Side-chain replacements in a minibinder against a Rhodobacterales Tat pathway signal sequence domain protein

An exposed β-strand poses a mixed chemical problem for a binder. Its backbone needs hydrogen-bond partners in the proper register, while the hydrophobic and charged side chains around it all have to be accommodated as water is displaced. The site considered here, on the Tat pathway signal sequence domain protein from Rhodobacterales, was of this kind, and variants of a 72-residue minibinder were ranked against it. All structures and binding effects were computed rather than measured, and may be mistaken.

Target sequence: MRFCSALKPGALAAAAFLAQGAALTAEETDQFQLDLNAVTETEAGDCRLTYVAANQSGTALERASYQIALFDGEGVVSRLLVLEFGALVEGKTKVLQFDLAGTPCGAISRIVVNDAPACTASDGSESPLCMSNLAASSRTPIQFGI

Starting binder sequence: SIEVLMEVILIFTDKDDNQWVYDVVIYREDGERRYLPVKVTVLKPGDAVEEEYEPEFEDLPDKVILALEALQ

The predicted pose of the binder on its target:
Amino acid sequence: MRFCSALKPGALAAAAFLAQGAALTAEETDQFQLDLNAVTETEAGDCRLTYVAANQSGTALERASYQIALFDGEGVVSRLLVLEFGALVEGKTKVLQFDLAGTPCGAISRIVVNDAPACTASDGSESPLCMSNLAASSRTPIQFGI
Amino acid sequence: SIEVLMEVILIFTDKDDNQWVYDVVIYREDGERRYLPVKVTVLKPGDAVEEEYEPEFEDLPDKVILALEALQ
């Protein structure tokens, strides 16, 4: 029995394509950057979070919202919040402040991005990019990440 | 039967930099997921006056409703 399919050396080339594609993902260059730039206590004793959002993704968003989890000093989740960032224009840096009623800054050890309940592209469709391309950082004693 | 599922705080900034803080209870009533807004606070920029009121469900903006529906 002679099997002509044994002459398919081209199958080796297909494997090389898959390996190279995985190593060269563009996700590290196309990012929504969220930086917890400052935390200050208001006169009411509430923690004011100052976020600097920079859309470097190549994609404009009409609306972005992030659900964050606050961790207390013992590492227990104390609150879940949804923060509305609104439109994220390509190449624009946007500064937003959020006052956390009832929560002083000293009560927060860490903030984690748990989900993006809204991630609306300019055509009105939902996009996965708010989470997949998120780069989170902090310039404050409060850690902020994924 | 009524089962409270979670309480969510949602913070939205409008075009005038006012913060709209929505305190919403998500609950299940007879197998259906429902939303009870318990408090809305408006924080003006700087040291501006803070306003609080008890909203009705019909007063919640569509964008708040959509965010609540996306949470699991």

In the starting model, the binder's first strand paired with the target backbone at V82 and E84. Binder Q19 reached target residues Q97 to D99, and the binder's helix and tail lay against target R63, Q67, V82 and P117. In each round, a script made one or more replacements in the best design so far, called the incumbent, and the variant was compared with it.

Round 1 tested I9F in the binder's first strand, where isoleucine rested on target L81 and shared a backbone hydrogen bond with V82. Predicted binding held steady, and the incumbent stayed. Phenylalanine kept the same contacts, suggesting that extra hydrophobic bulk had little to add here.

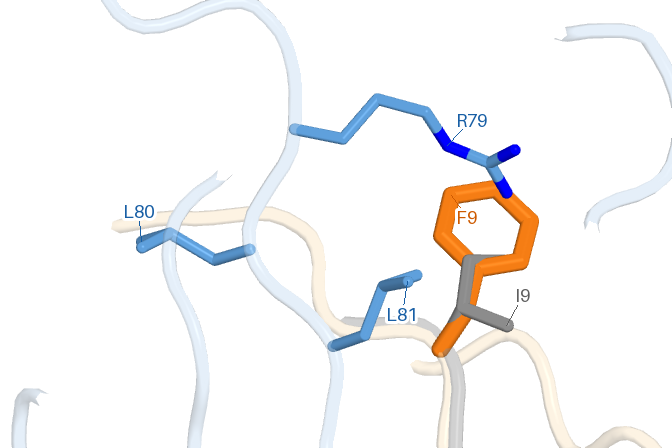
Binder replacement I9F beside target R79, L80 and L81, with the old side chain in gray, the new one in orange and target residues in blue. Here and below, any dashes link polar atoms that lie close in one sampled model; a bond that most other predictions lack is treated as absent in the text.

Round 2 made K63G in the helix, removing a lysine that lay against target R63 and hydrogen-bonded to it through the backbone. Computed affinity stood level with that of the incumbent, which was retained. Glycine lost the packing but preserved the hydrogen bond, so the lysine side chain probably contributed little.

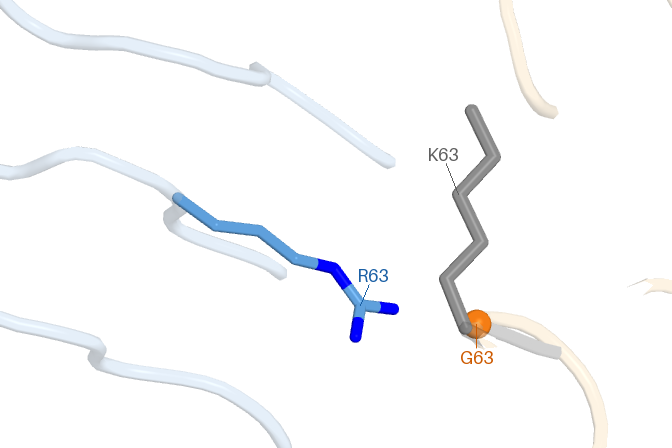
Binder replacement K63G beside target R63.

In round 3, F12L replaced a first-strand phenylalanine that leaned on target E84. The predicted verdict was no change, and phenylalanine stayed. Leucine met the same glutamate, which implied that this contact did not require an aromatic ring.

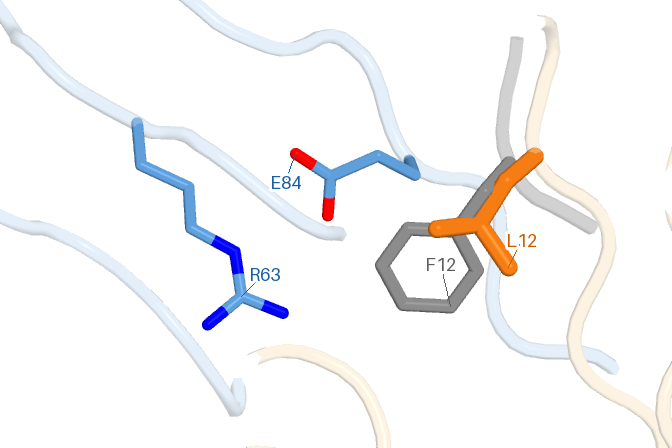
Binder replacement F12L with target R63 and E84.

Round 4 introduced G46Q at a loop glycine that only grazed target R48. The model's binding call was no change, and the replacement was set aside. Glutamine found no lasting partner on the target and presumably faced solvent.

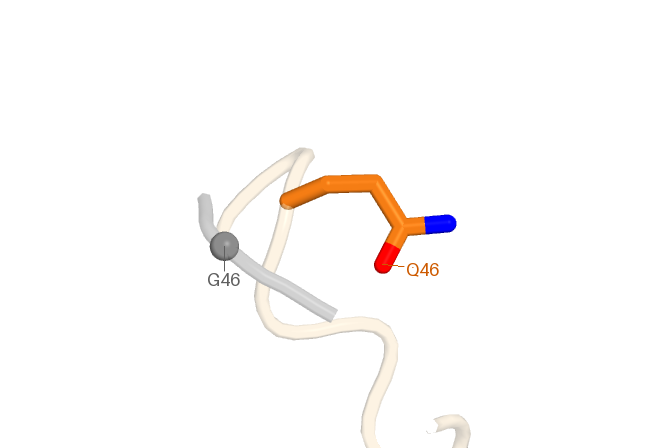
Binder replacement G46Q, with no target residue near enough to be drawn.

Round 5 combined I9T+I11N in the first strand. Binder I9 contacted target L81 and V82, while I11 paired with the backbone of V82 and E84 and nestled against L83 and F98. The variant reduced predicted binding and was dropped. It could not be placed reliably on the target, so its contacts were unknown. Loss of hydrophobic packing was a plausible cause, but this round could not separate the replacements.

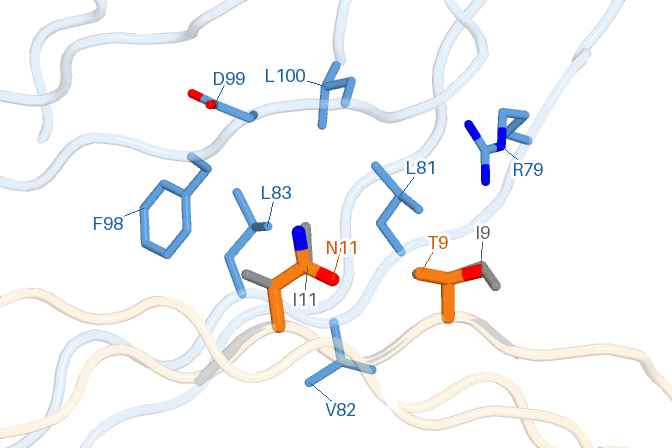
I9T+I11N laid onto the earlier design's pose, among target R79, L81, V82, L83 and F98.

Round 6 placed L66E in the helix, where leucine made only glancing contact with target R63. By the model's reckoning, the variant was a far stronger binder, and it became the incumbent. The glutamate formed a salt bridge with target R63. The gain most likely came from giving a positively charged group a complementary partner in place of a marginal hydrophobic neighbour.

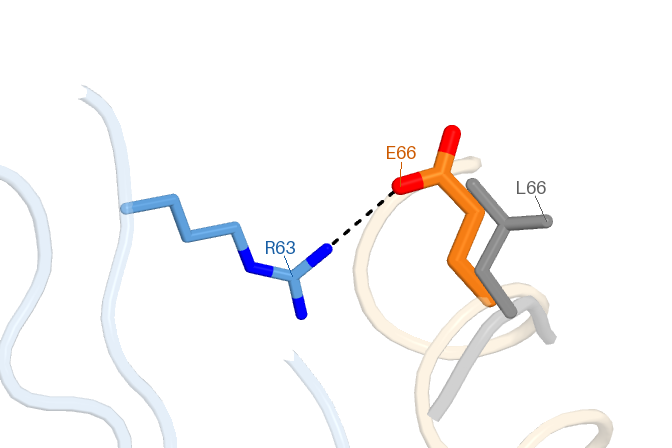
Binder replacement L66E beside target R63.

Round 7 applied L10V+Q19I to the design now carrying E66. Binder L10 sat against target V82, and Q19, on the second strand, now lay on F98 and D99 and hydrogen-bonded to the backbone and side chain of D99. Predicted binding deteriorated sharply, and neither replacement was kept. No dependable pose emerged. Valine has less reach than leucine, and an isoleucine side chain cannot form hydrogen bonds, so either change could have been responsible.

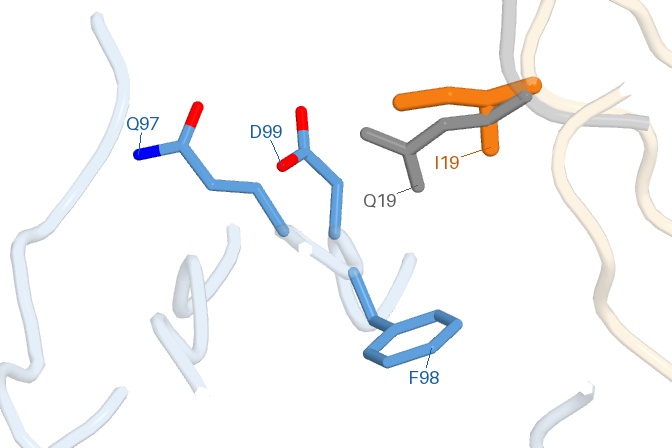
Q19I from the L10V+Q19I variant, laid onto the earlier design's pose beside target Q97, F98 and D99.

Round 8 tested I11V, shortening the first-strand side chain that lay on target L83 and F98. Modelled affinity stood level with that of the incumbent, which remained. The binder nevertheless sat differently, with V11 against target L96 and F98 and no longer paired with V82 and E84. The similar ranking therefore did not show that valine could do isoleucine's job in the original arrangement.

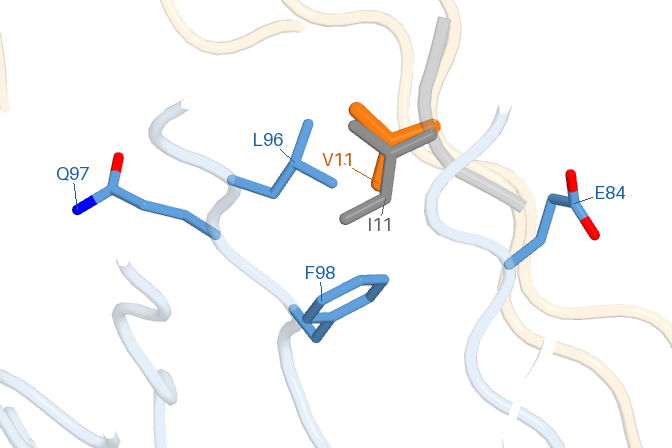
I11V with the old binder laid onto the new pose, near target E84, L96, Q97 and F98.

Round 9 made I11M at the same isoleucine, the neighbour of target L83 and F98. The predicted verdict was impairment, and isoleucine was retained. Methionine preserved the backbone pairing and packing and also reached target L100, but binder Q19 lost its hydrogen bond to the D99 side chain and binder L71 left V82. The longer side chain may have gained its reach by unsettling the surrounding interface.

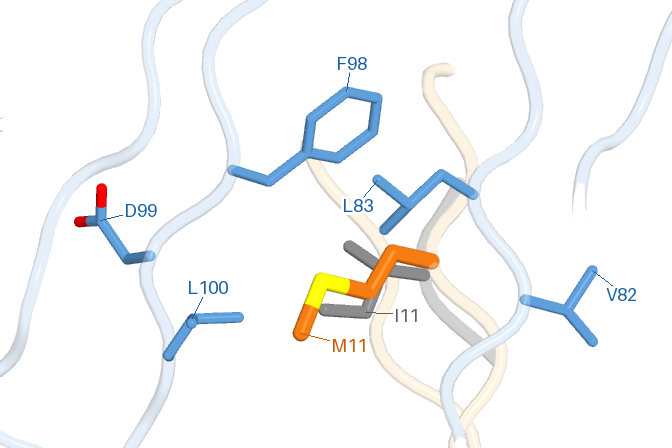
Binder replacement I11M among target V82, L83, F98, D99 and L100.

Round 10 combined L10E+L71F. Both leucines touched target V82, and L71, in the binder's tail, also met Q67 and P117. The computed binding call was a heavy loss, and the pair was discarded. Without a trustworthy pose, the cause remained open: a charge beside target V82, an oversized ring in the tail, or both might have disrupted this hydrophobic cluster.

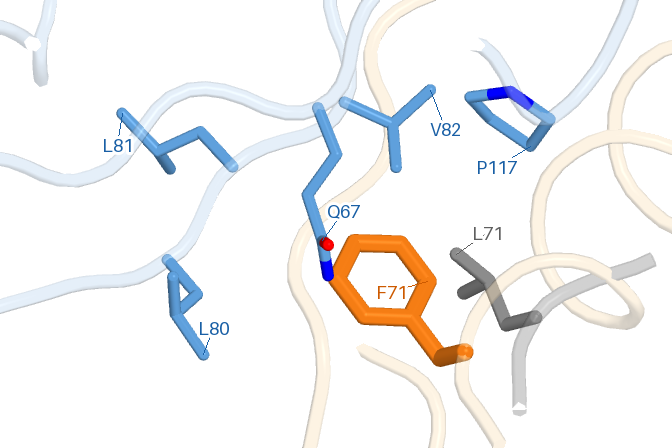
L71F from the L10E+L71F variant, laid onto the earlier design's pose near target Q67, V82 and P117.

In round 11, V64Q replaced a helix valine that just brushed target R63. The variant greatly reduced predicted binding and was not adopted. Glutamine only skimmed target R63 and E84. Elsewhere, binder V8 gained packing on target L80 and L81, and I9 on R79, while Q19 lost its bond to the D99 side chain. These shifts did not readily explain so large a loss; the valine may have helped to seat the helix within the binder.

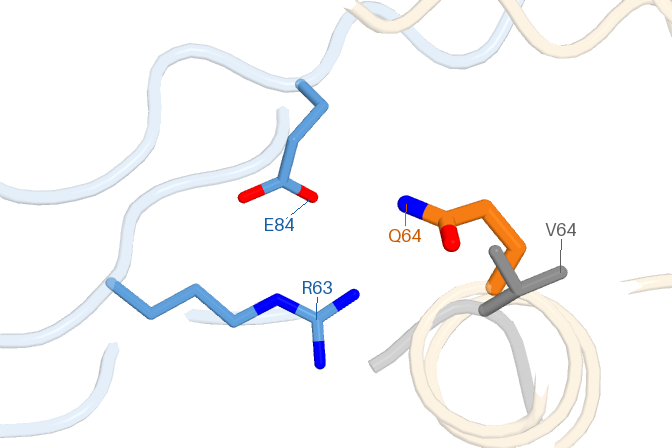
Binder replacement V64Q with target R63 and E84.

Round 12 introduced A67G at a helix alanine in faint contact with target R63 and P117. By the model's reckoning, this was a far weaker binder, so alanine stayed. The variant had no well-defined pose. Such light contacts could hardly account for the result, and glycine may instead have loosened this part of the helix or left a gap in its packing.

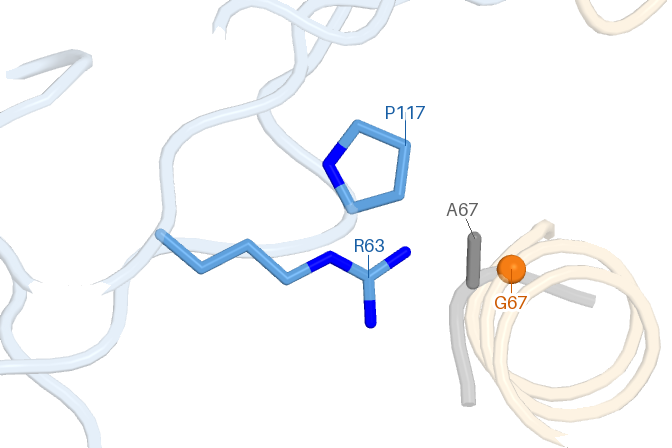
Binder replacement A67G with target R63 and P117.

Round 13 tested I9T alone, at the first-strand isoleucine that rested on target L81 and paired with V82. Predicted binding improved, and T9 joined E66 in a new incumbent. Threonine kept those contacts, hydrogen-bonded to target R79 and extended the backbone pairing to L80, while binder M6 and V8 settled onto L80 and L81, respectively. A β-branched residue with a hydroxyl probably suited both the strand and the nearby arginine, a combination that neither isoleucine nor phenylalanine offered. This also pointed to I11N as the likely liability in round 5.

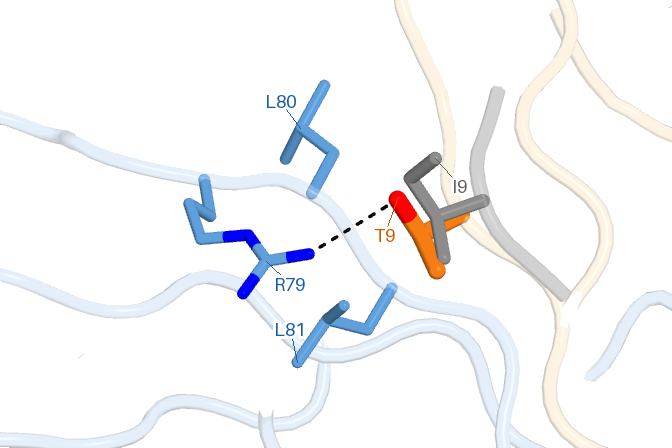
Binder replacement I9T beside target R79, L80 and L81.

Round 14 made T13Y further along that strand, where threonine lightly touched target Q97 and F98. Computed affinity stood far below that of the incumbent, which was kept. No reliable complex was obtained, leaving only the inference that tyrosine was too large for the space beside these residues.

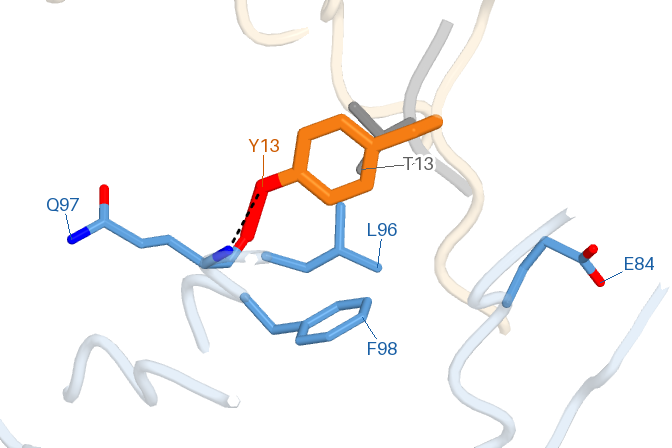
Binder replacement T13Y among target E84, L96, Q97 and F98.

Round 15 combined D47G+E50M. Binder D47, in a loop, had no persistent target contact in the incumbent, while E50, on the fourth strand, lay near the like charge of target D46. The predicted verdict was improvement, and both replacements were carried forward. G47 grazed target R48 and D99, and M50 had no stable partner, but binder L43 now rested on D99 and the backbone of binder G46 hydrogen-bonded to R48. Relief of charge repulsion and a more pliable loop could each have allowed a closer approach, although neither replacement was tested alone.

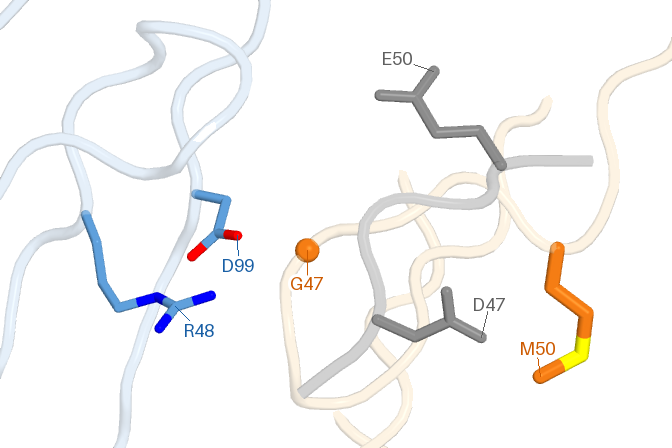
D47G+E50M with the old binder laid onto the new pose, near target R48 and D99.

Round 16 placed A70R at a helix alanine that lay against target P117. The model's binding call was no change, and the incumbent stood. Arginine kept that contact and added packing and a salt bridge with target E126. The costs of desolvating and ordering a long side chain may have cancelled the benefit of the new ion pair.

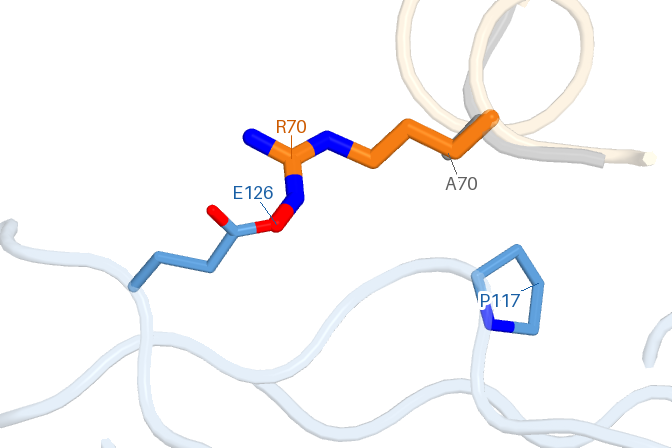
Binder replacement A70R with target P117 and E126.

Round 17 tested A70L at the same alanine beside target P117. The variant reduced predicted binding and was set aside. Leucine still met the proline, so the contacts offered no explanation. Size alone was an unlikely cause, since arginine had been tolerated; perhaps the branched leucine fitted less well and had no polar interaction to compensate.

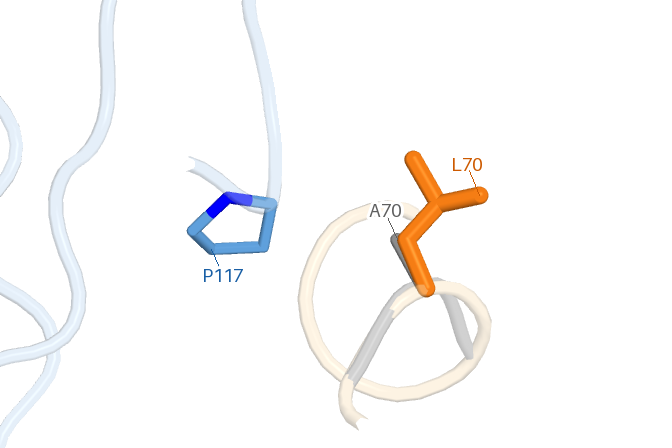
Binder replacement A70L beside target P117.

Round 18 combined I11T+Q19I. Binder I11 paired with the target strand and lay on L83 and F98, while Q19 touched F98 and hydrogen-bonded to D99. By the model's reckoning, the variant was a much weaker binder, and it was dropped. Its placement was uncertain. The pair put a hydroxyl in a hydrophobic setting and removed an amide from a polar one, and either mismatch might have sufficed.

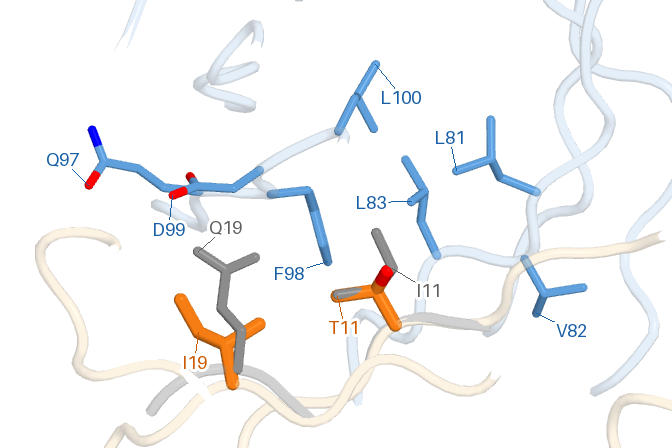
I11T+Q19I laid onto the earlier design's pose, among target V82, L83, Q97, F98 and D99.

Round 19 made I11N alone, at the isoleucine that paired with target V82 and E84 and rested on L83 and F98. Predicted binding deteriorated severely, and the incumbent was retained. The binder adopted another pose, in which N11 still touched target F98 but paired with the backbone of Q97 and D99. A polar amide was probably a poor partner for the hydrophobic patch that helped to hold the original arrangement.

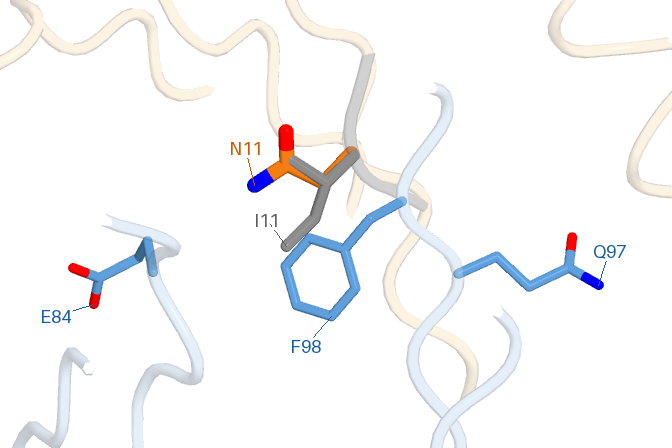
I11N with the old binder laid onto the new pose, near target E84, Q97 and F98.

The best design overall carried I9T+D47G+E50M+L66E. It ranked far above the start in predicted binding, and its interface was modelled with confidence.

Final binder sequence: SIEVLMEVTLIFTDKDDNQWVYDVVIYREDGERRYLPVKVTVLKPGGAVMEEYEPEFEDLPDKVIEALEALQ

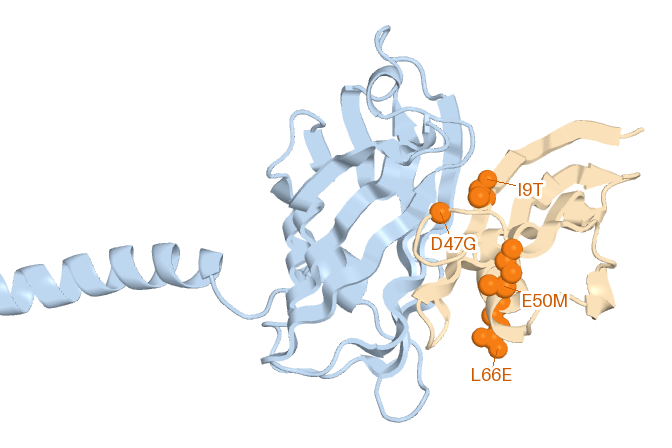
The whole final complex, with the target in pale blue, the binder in pale orange and the side chains that differ from the start as orange spheres.

Taken together, the predictions favored a binder strand paired with the target backbone at L80, V82 and E84, with side chains matched to their local surroundings. At binder position 9 this meant threonine, able to hydrogen-bond to target R79. At position 11 it meant a branched hydrophobic residue against target L83 and F98, with isoleucine holding the pairing that valine gave up. Binder L10 and L71 covered target V82, and Q19 supplied hydrogen bonds to D99, although these positions were changed only in combinations.

Around that strand, the predictions favored a glutamate at binder position 66 opposite target R63, the source of the largest gain. They also preferred G47 and M50, as a pair, to acidic residues near target D46 and D99. Binder positions 12, 46 and 63 tolerated the replacements tried. The choices to avoid, by the same predictions, were asparagine or methionine at position 11, a large aromatic residue at 13, glutamine at 64, glycine at 67 and leucine at 70. Added contacts did not by themselves raise computed affinity, and the variants that advanced were those that improved the polar or charge match while preserving the strand pairing and its hydrophobic support.